Engineer: The target is a glutaredoxin domain-containing protein from Chamydomonadales: MALRQALPRQARPAQTRTLAAPALRQPVRSRQAAVRVKAVAEMSPDLKQSIDELINANKIVVFMKGTRQFPQCGFSNTVVQILNVMEVPYETVNILADDRLRSGMKEYSQWPTFPQVYINGEFFGGCDIMIETYQSGELKEQLEIALNS

The starting design is a 94-residue minibinder: MKVKNIEYEDGYLLVQFYLEDEDEYVGNNAIAKQRGDSVDIYLIYKNELKAFRVKDGKVEAIPVLGESFEYTEEDEKIVLEVYKIFLEFLKENQ

The two are predicted to dock like this:
């Protein structure tokens, strides 16, 4: 169950500055007090490997709230409906089933919300990108390339 | 239409809804976003996505996949109800 123990959860880029503080700066206080500020959430290596394997083994993967049969939010449902209208094969992963997965996917994709769509092992976008590219015809072209490769 | 749920994220308002003759939720969605002085509304139901722009209460279809499409009085009624919900949401959350 590599998906169970992903800690920590802070998605802030490594420090800076600021500059402070804290990064930034200074020095007068003990190292222990300064360090308390920034616990960076990092995805466990096992979780990252599982995600890498899934998105590279399947042409289209949707990380979503709920399942494709029972989506748990409207934005996740919208992505499923678009893919169903297009009649393409896709895999779904319910991120509500595992809080480590939910937090880890935000770090993995560098995107804070769900759904998250991966095509050919690459992050494609969320619900807004899916709607925009479906409307324009760009999604159809991208999926044809991916499914015929 | 009967509203099941309303969600808001990143400038998009999503309305999950039932049609009058539906006893259970079957995945009907509408999504609204501001576009200048108009509102773009995407209506996803009956295995189809239709796109509309509403300005001053007037509904206009926006091409999907580069094609114009026909829409029904039912589509327009839903779009106008979603438009009203969107405007009320913006006013209450200003």
């Amino acid at each position: 169950m590599a998906l169970r123990q992903a800690l920590p959860r802070q998605a802030r880029p490594a420090q800076t500055r600021t500059l402070a503080a804290p990064a930034l700066r200074q020095p007068v206080r003990s190292r222990q007090a300064a360090v308390r500020v920034k616990a960076v959430a990092e995805m466990s290596p096992d979780l990252k490997q599982s995600i890498d394997e899934l998105i590279n083994a399947n042409k289209i993967v949707v990380f979503m709230k709920g399942t494709r049969q029972f989506p748990q939010c409207g934005f996740s449902n919208t992505v499923v409906q678009i893919l169903n209208v297009m009649e393409v094969p896709y895999e779904t992963v319910n991120i509500l089933a595992d809080d480590r997965l939910r937090s880890g996917m935000k770090e993995y994709s560098q995107w804070p919300t769900f759904p998250q769509v991966y095509i050919n092992g690459e992050f494609f976008g969320g619900c807004d990108i899916m709607i925009e590219t479906y409307q324009s015809g760009e999604l159809k072209e991208q999926l044809e390339i991916a499914l015929n490769s | 239409m009967k509203v099941k749920n309303i969600e808001y994220e990143d400038g998009y308002l999503l309305v999950q809804f039932y049609l009058e003759d539906e006893d259970e939720y079957v995945g009907n969605n509408a999504i609204a976003k501001q576009r200048g002085d108009s509102v773009d509304i995407y209506l996803i139901y009956k295995n189809e996505l239709k796109a509309f722009r509403v300005k001053d209460g007037k509904v206009e279809a926006i091409p999907v996949l580069g094609e114009s499409f026909e829409y029904t009085e039912e589509d327009e009624k839903i779009v106008l109800e979603v438009y009203k919900i969107f405007l009320e949401f913006l006013k209450e959350n200003q």

Where do they meet?

Analyst: The binder's sheet and loops cover the target's helical residues G74 to V85 and D128 to K140, plus nearby loop residues such as C73 and T113. Every structure and change in binding here is computed, with none measured.

Engineer: The first candidate swaps L65F in a binder loop. What happens?

Analyst: Predicted binding is much weaker. L65 rests against the target's Y134 and forms a backbone hydrogen bond with its Q135. Phenylalanine keeps both and also reaches target G137 and K140, so the contacts don't explain the drop.

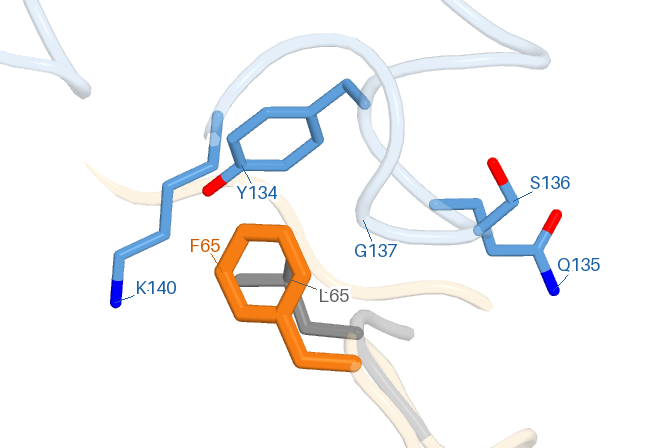
L65F near target Y134, Q135, G137 and K140, with the old side chain gray, the new one orange and target residues blue. Each close-up shows one of several predicted models, with close polar atoms joined by dashes; some don't hold up in repeat predictions, and the text doesn't count them.

Engineer: What about D10P with V64I, both in loops?

Analyst: The calculation disfavors the pair. Proline loses D10's faint contact with target T113, while isoleucine meets target Y134 and Q135 as valine does. Elsewhere, binder Y12 leaves target F75, binder L65 leaves Y134, and binder P63 loses its backbone hydrogen bond to Q135. Either swap could be responsible.

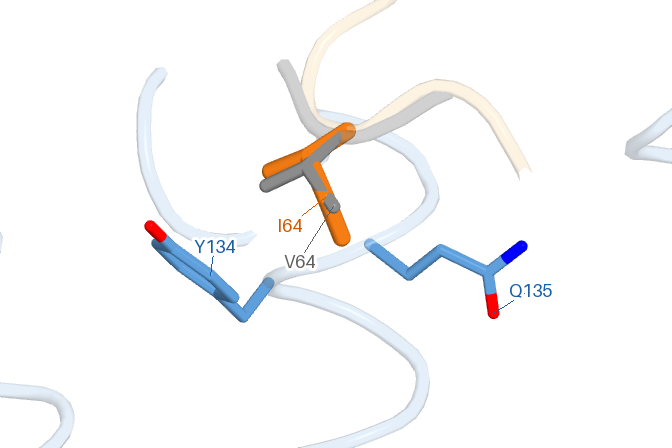
V64I beside target Y134 and Q135.

Engineer: And E7R with Y12E, on the first two strands?

Analyst: This is expected to be a far weaker binder, and it cannot be placed reliably on the target. Originally, E7 touches target C73 and hydrogen-bonds to G74's backbone, while Y12 lies against target F75 and D128. Reversing one charge and putting another near acidic D128 could both hurt.

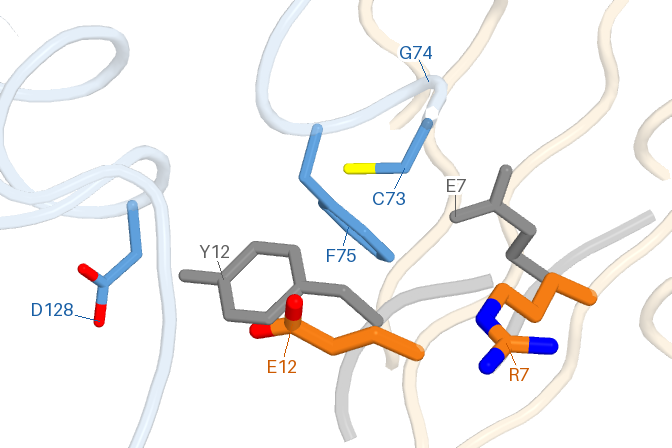
E7R and Y12E laid onto the earlier pose, near target C73, G74, F75 and D128.

Engineer: How does the loop swap G27L fare?

Analyst: Predicted binding is stronger, making this the running best. Glycine offers only backbone hydrogen bonds, to target N77 and Q81. Leucine keeps the Q81 bond and settles against target P71 and N77. That added nonpolar contact may outweigh the hydrogen bonds lost to N77 and T78, including those from binder Y25 and N29.

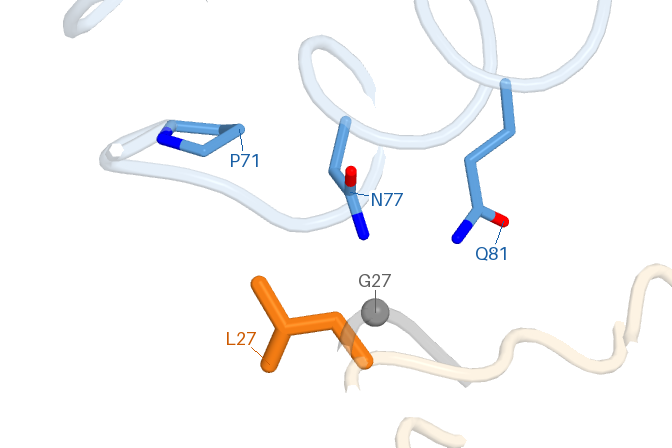
G27L among target P71, N77 and Q81.

Engineer: On that background, what does Q16N do on the second strand?

Analyst: It is strongly disfavored by the calculation. Q16 sits against target G74, which the shorter asparagine only grazes. Binder N29 and I31 gain contacts, but E7, L27 and P63 lose hydrogen bonds to the target.

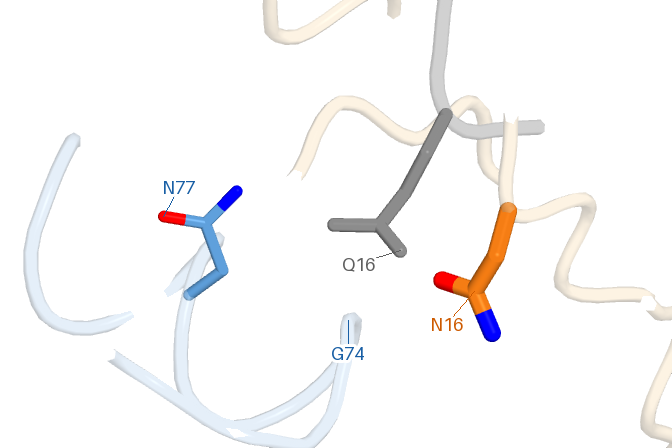
Q16N near target G74 and N77.

Engineer: And Q16F at the same spot?

Analyst: Again, predicted binding is far weaker. The ring still reaches target G74, but binder L27 and P63 lose their backbone hydrogen bonds to target Q81 and Q135. With both a shorter and a bulkier residue disfavored, glutamine's particular length and shape may help seat the binder.

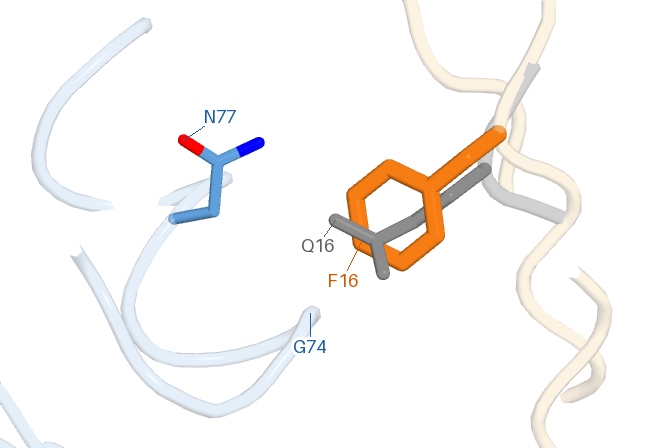
Q16F near target G74 and N77.

Engineer: What comes of V64T?

Analyst: The candidate is expected to be a weaker binder. Valine touches target Y134 and Q135, whereas threonine keeps only Y134, and binder Y42 loses a hydrogen bond to Q135. Replacing a methyl with a hydroxyl may spoil a nonpolar fit.

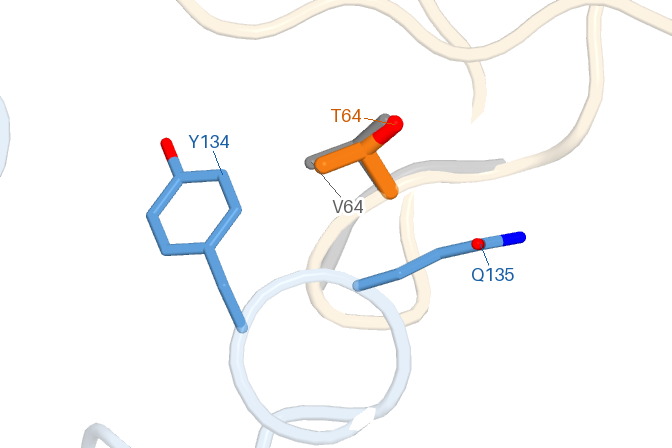
V64T beside target Y134 and Q135.

Engineer: Next come L49W and A51Q on the fifth strand.

Analyst: The calculation disfavors them heavily. Tryptophan extends leucine's contacts with target I82 and Y134 to I131 and Q135, and glutamine hydrogen-bonds to Q135, which alanine only brushes. However, binder L27 loses target N77 and Q81, binder I31 loses I131, and binder D10 approaches the like-charged target D128. The added bulk may shift the whole binder.

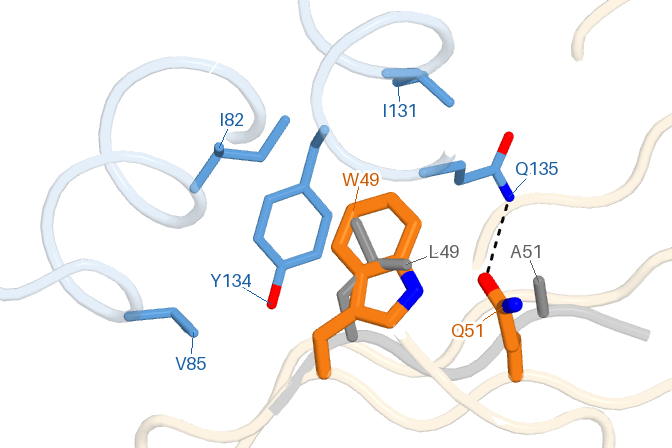
L49W and A51Q near target I82, I131, Y134 and Q135.

Engineer: How about L27K with the third-strand swap N29F?

Analyst: Predicted binding is weaker. Lysine touches target Q81 but gives up leucine's backbone bond to it and the contacts with P71 and N77. Phenylalanine lies against N77 and Q81 but cannot keep N29's hydrogen bond to Q81. Losing both bonds plausibly contributes.

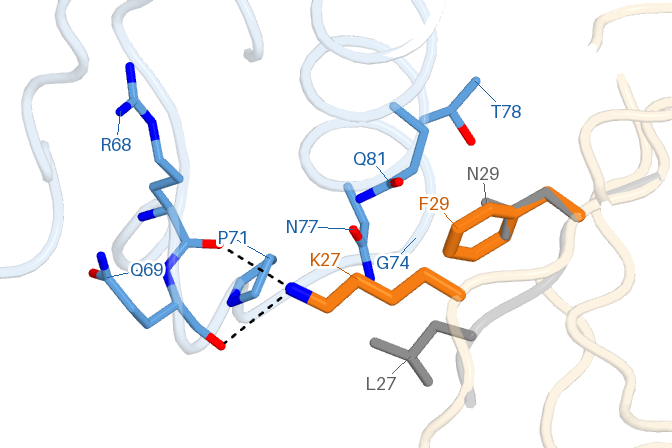
L27K and N29F near target P71, N77 and Q81.

Engineer: What does L65R give?

Analyst: Predicted binding is essentially unchanged, so the running best keeps leucine. Arginine retains the contacts with target Y134 and K140 and the backbone bond to Q135, and adds G137. Phenylalanine reaches those same residues, so this edge may accommodate a flexible chain more easily than a rigid ring.

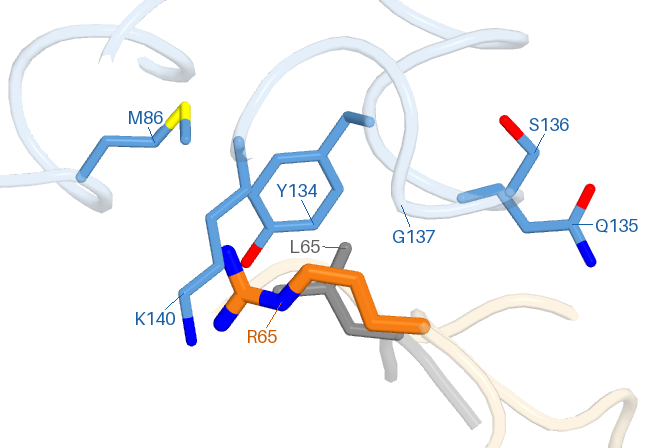
L65R near target Y134, Q135, G137 and K140.

Engineer: Suppose N29F comes with L14N on the second strand?

Analyst: That is expected to be a much weaker binder. Like leucine, N14 touches target G74 and F75, and it adds hydrogen bonds to G74's backbone and T78. F29 again trades the bond to target Q81 for packing, and binder L27 loses N77 and Q81. Burying a polar amide beside F75 may be costly, though neither swap appears alone.

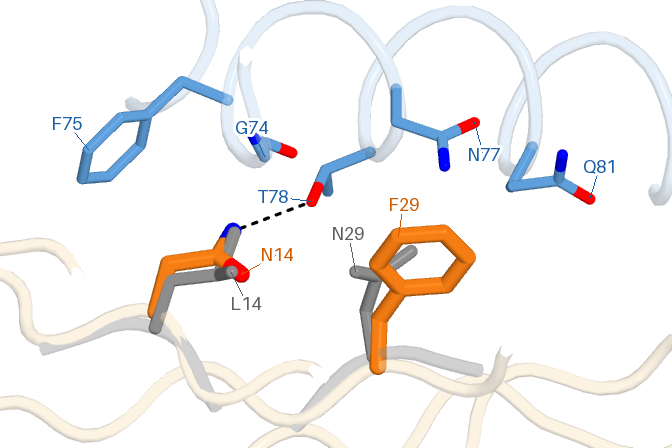
L14N and N29F near target G74, F75, T78 and Q81.

Engineer: And Y42I on the fourth strand, with L49F?

Analyst: The calculation finds little difference, and neither is carried forward. Isoleucine keeps tyrosine's contact with target I131 but loses its hydrogen bond to Q135. Phenylalanine adds I131 and Q135 to leucine's partners, target I82 and Y134. Gains and losses may cancel.

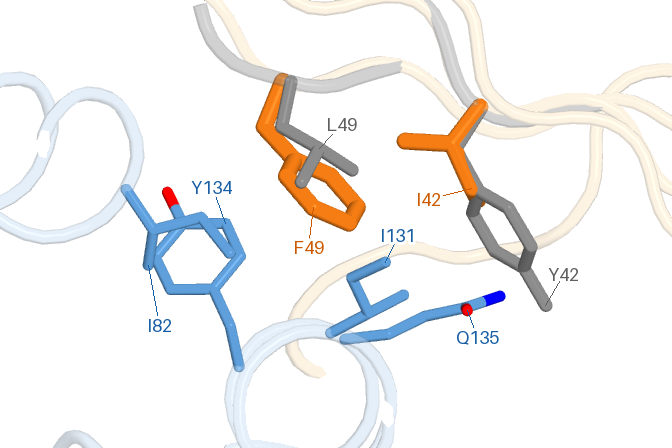
L49F and Y42I near target I82, I131, Y134 and Q135.

Engineer: What about the loop swaps L27H and N47G?

Analyst: They are disfavored by the calculation. Histidine only skims target N77 and Q81, losing leucine's P71 contact and backbone bond to Q81. Glycine gives up most of N47's contact with target V85. Both thin the interface, so either may contribute.

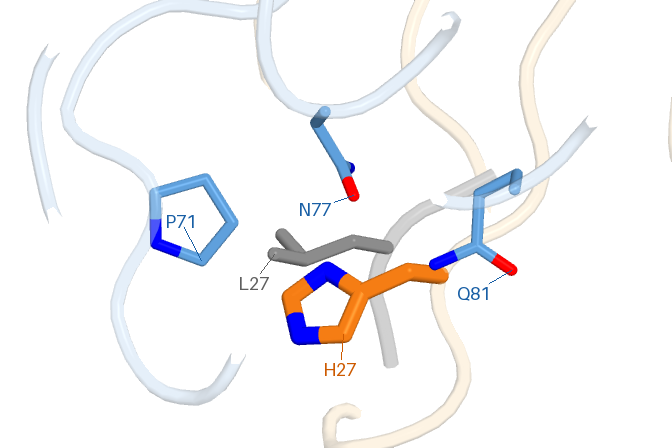
L27H near target P71, N77 and Q81.

Engineer: How do E9Q, on the first strand, and L65Q fare together?

Analyst: This candidate is expected to be a stronger binder and becomes the running best. E9 touches only target F75, while Q9 also reaches T113 and hydrogen-bonds to F114's backbone, and binder D10 gains a bond to T113. Q65 keeps the backbone bond to target Q135, exchanges K140 for G137, and adds a hydrogen bond to Y134's backbone. An amide can donate hydrogen bonds as the old side chains cannot, which may explain the pair's gain.

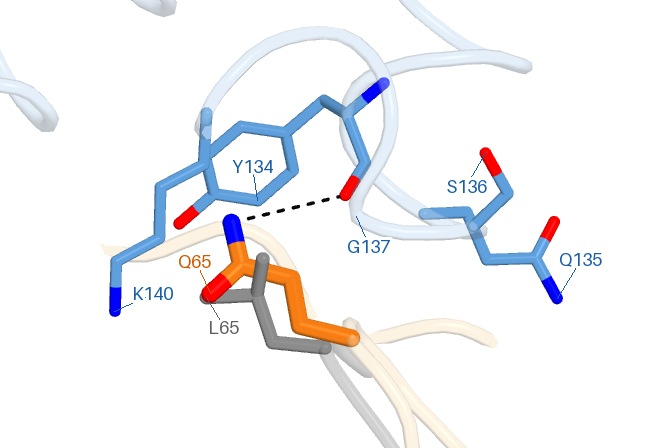
L65Q near target Y134, Q135, G137 and K140.

Engineer: From there, what do Q9E and Q16Y do?

Analyst: Predicted binding is far weaker. Glutamate keeps target F75 but loses T113 and F114, and binder D10 lets go of T113. Tyrosine keeps glutamine's contact with target G74, adds C73 and hydrogen-bonds to both backbones. The result fits the earlier sensitivity of position 16, but the reversal at 9 may share the blame.

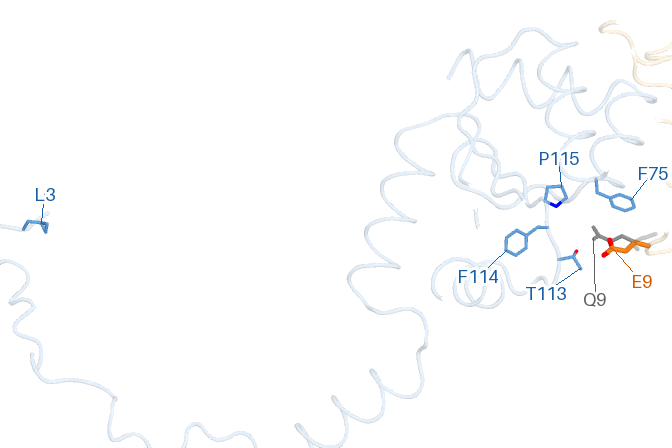
Q9E near target F75, T113 and F114.

Engineer: And K84E, in the binder's helix?

Analyst: Predicted binding stays about the same, so lysine remains. Neither residue makes lasting contact with the target, which probably explains why reversing the charge matters little.

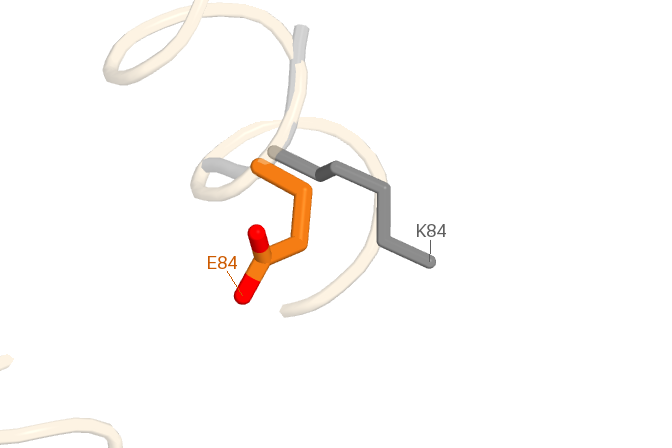
K84E, with no target residue close enough to be drawn.

Engineer: Which design is best overall?

Analyst: The one carrying G27L, E9Q and L65Q. Its modelled interface is confident, and its predicted binding is far stronger than the starting design's.

Its sequence is: MKVKNIEYQDGYLLVQFYLEDEDEYVLNNAIAKQRGDSVDIYLIYKNELKAFRVKDGKVEAIPVQGESFEYTEEDEKIVLEVYKIFLEFLKENQ

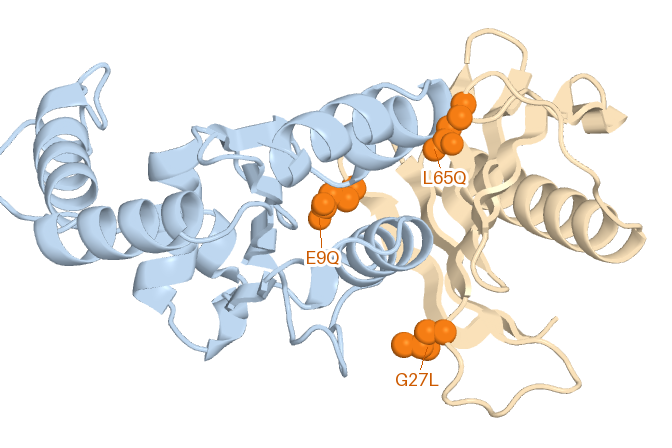
The final complex, target pale blue and binder pale orange, with side chains that differ from the start as orange spheres.

Engineer: So what does this target want from a binder?

Analyst: The predictions favor nonpolar contact surrounded by well-placed hydrogen bonds. Binder Y12 and L14 cover target F75, while binder I31, Y42, L49 and V64 cover the helical face bearing I82, I131 and Y134. Binder E7 and Q16 meet target G74, binder L27 and N29 bond to Q81, and the binder's backbone at 63 and 65 holds Q135.

They favor leucine at binder position 27, glutamine at 16, and glutamines at 9 and 65 as a pair, reaching the target's backbone. They disfavor shortening or enlarging 16, threonine at 64 and phenylalanine at 65. Judging only from paired swaps, they also caution against changing the charges at 7 and 12, making 14 polar, putting phenylalanine at 29, or crowding 49 and 51. Extra contacts at one position are a poor guide when the rest of the modelled interface loosens.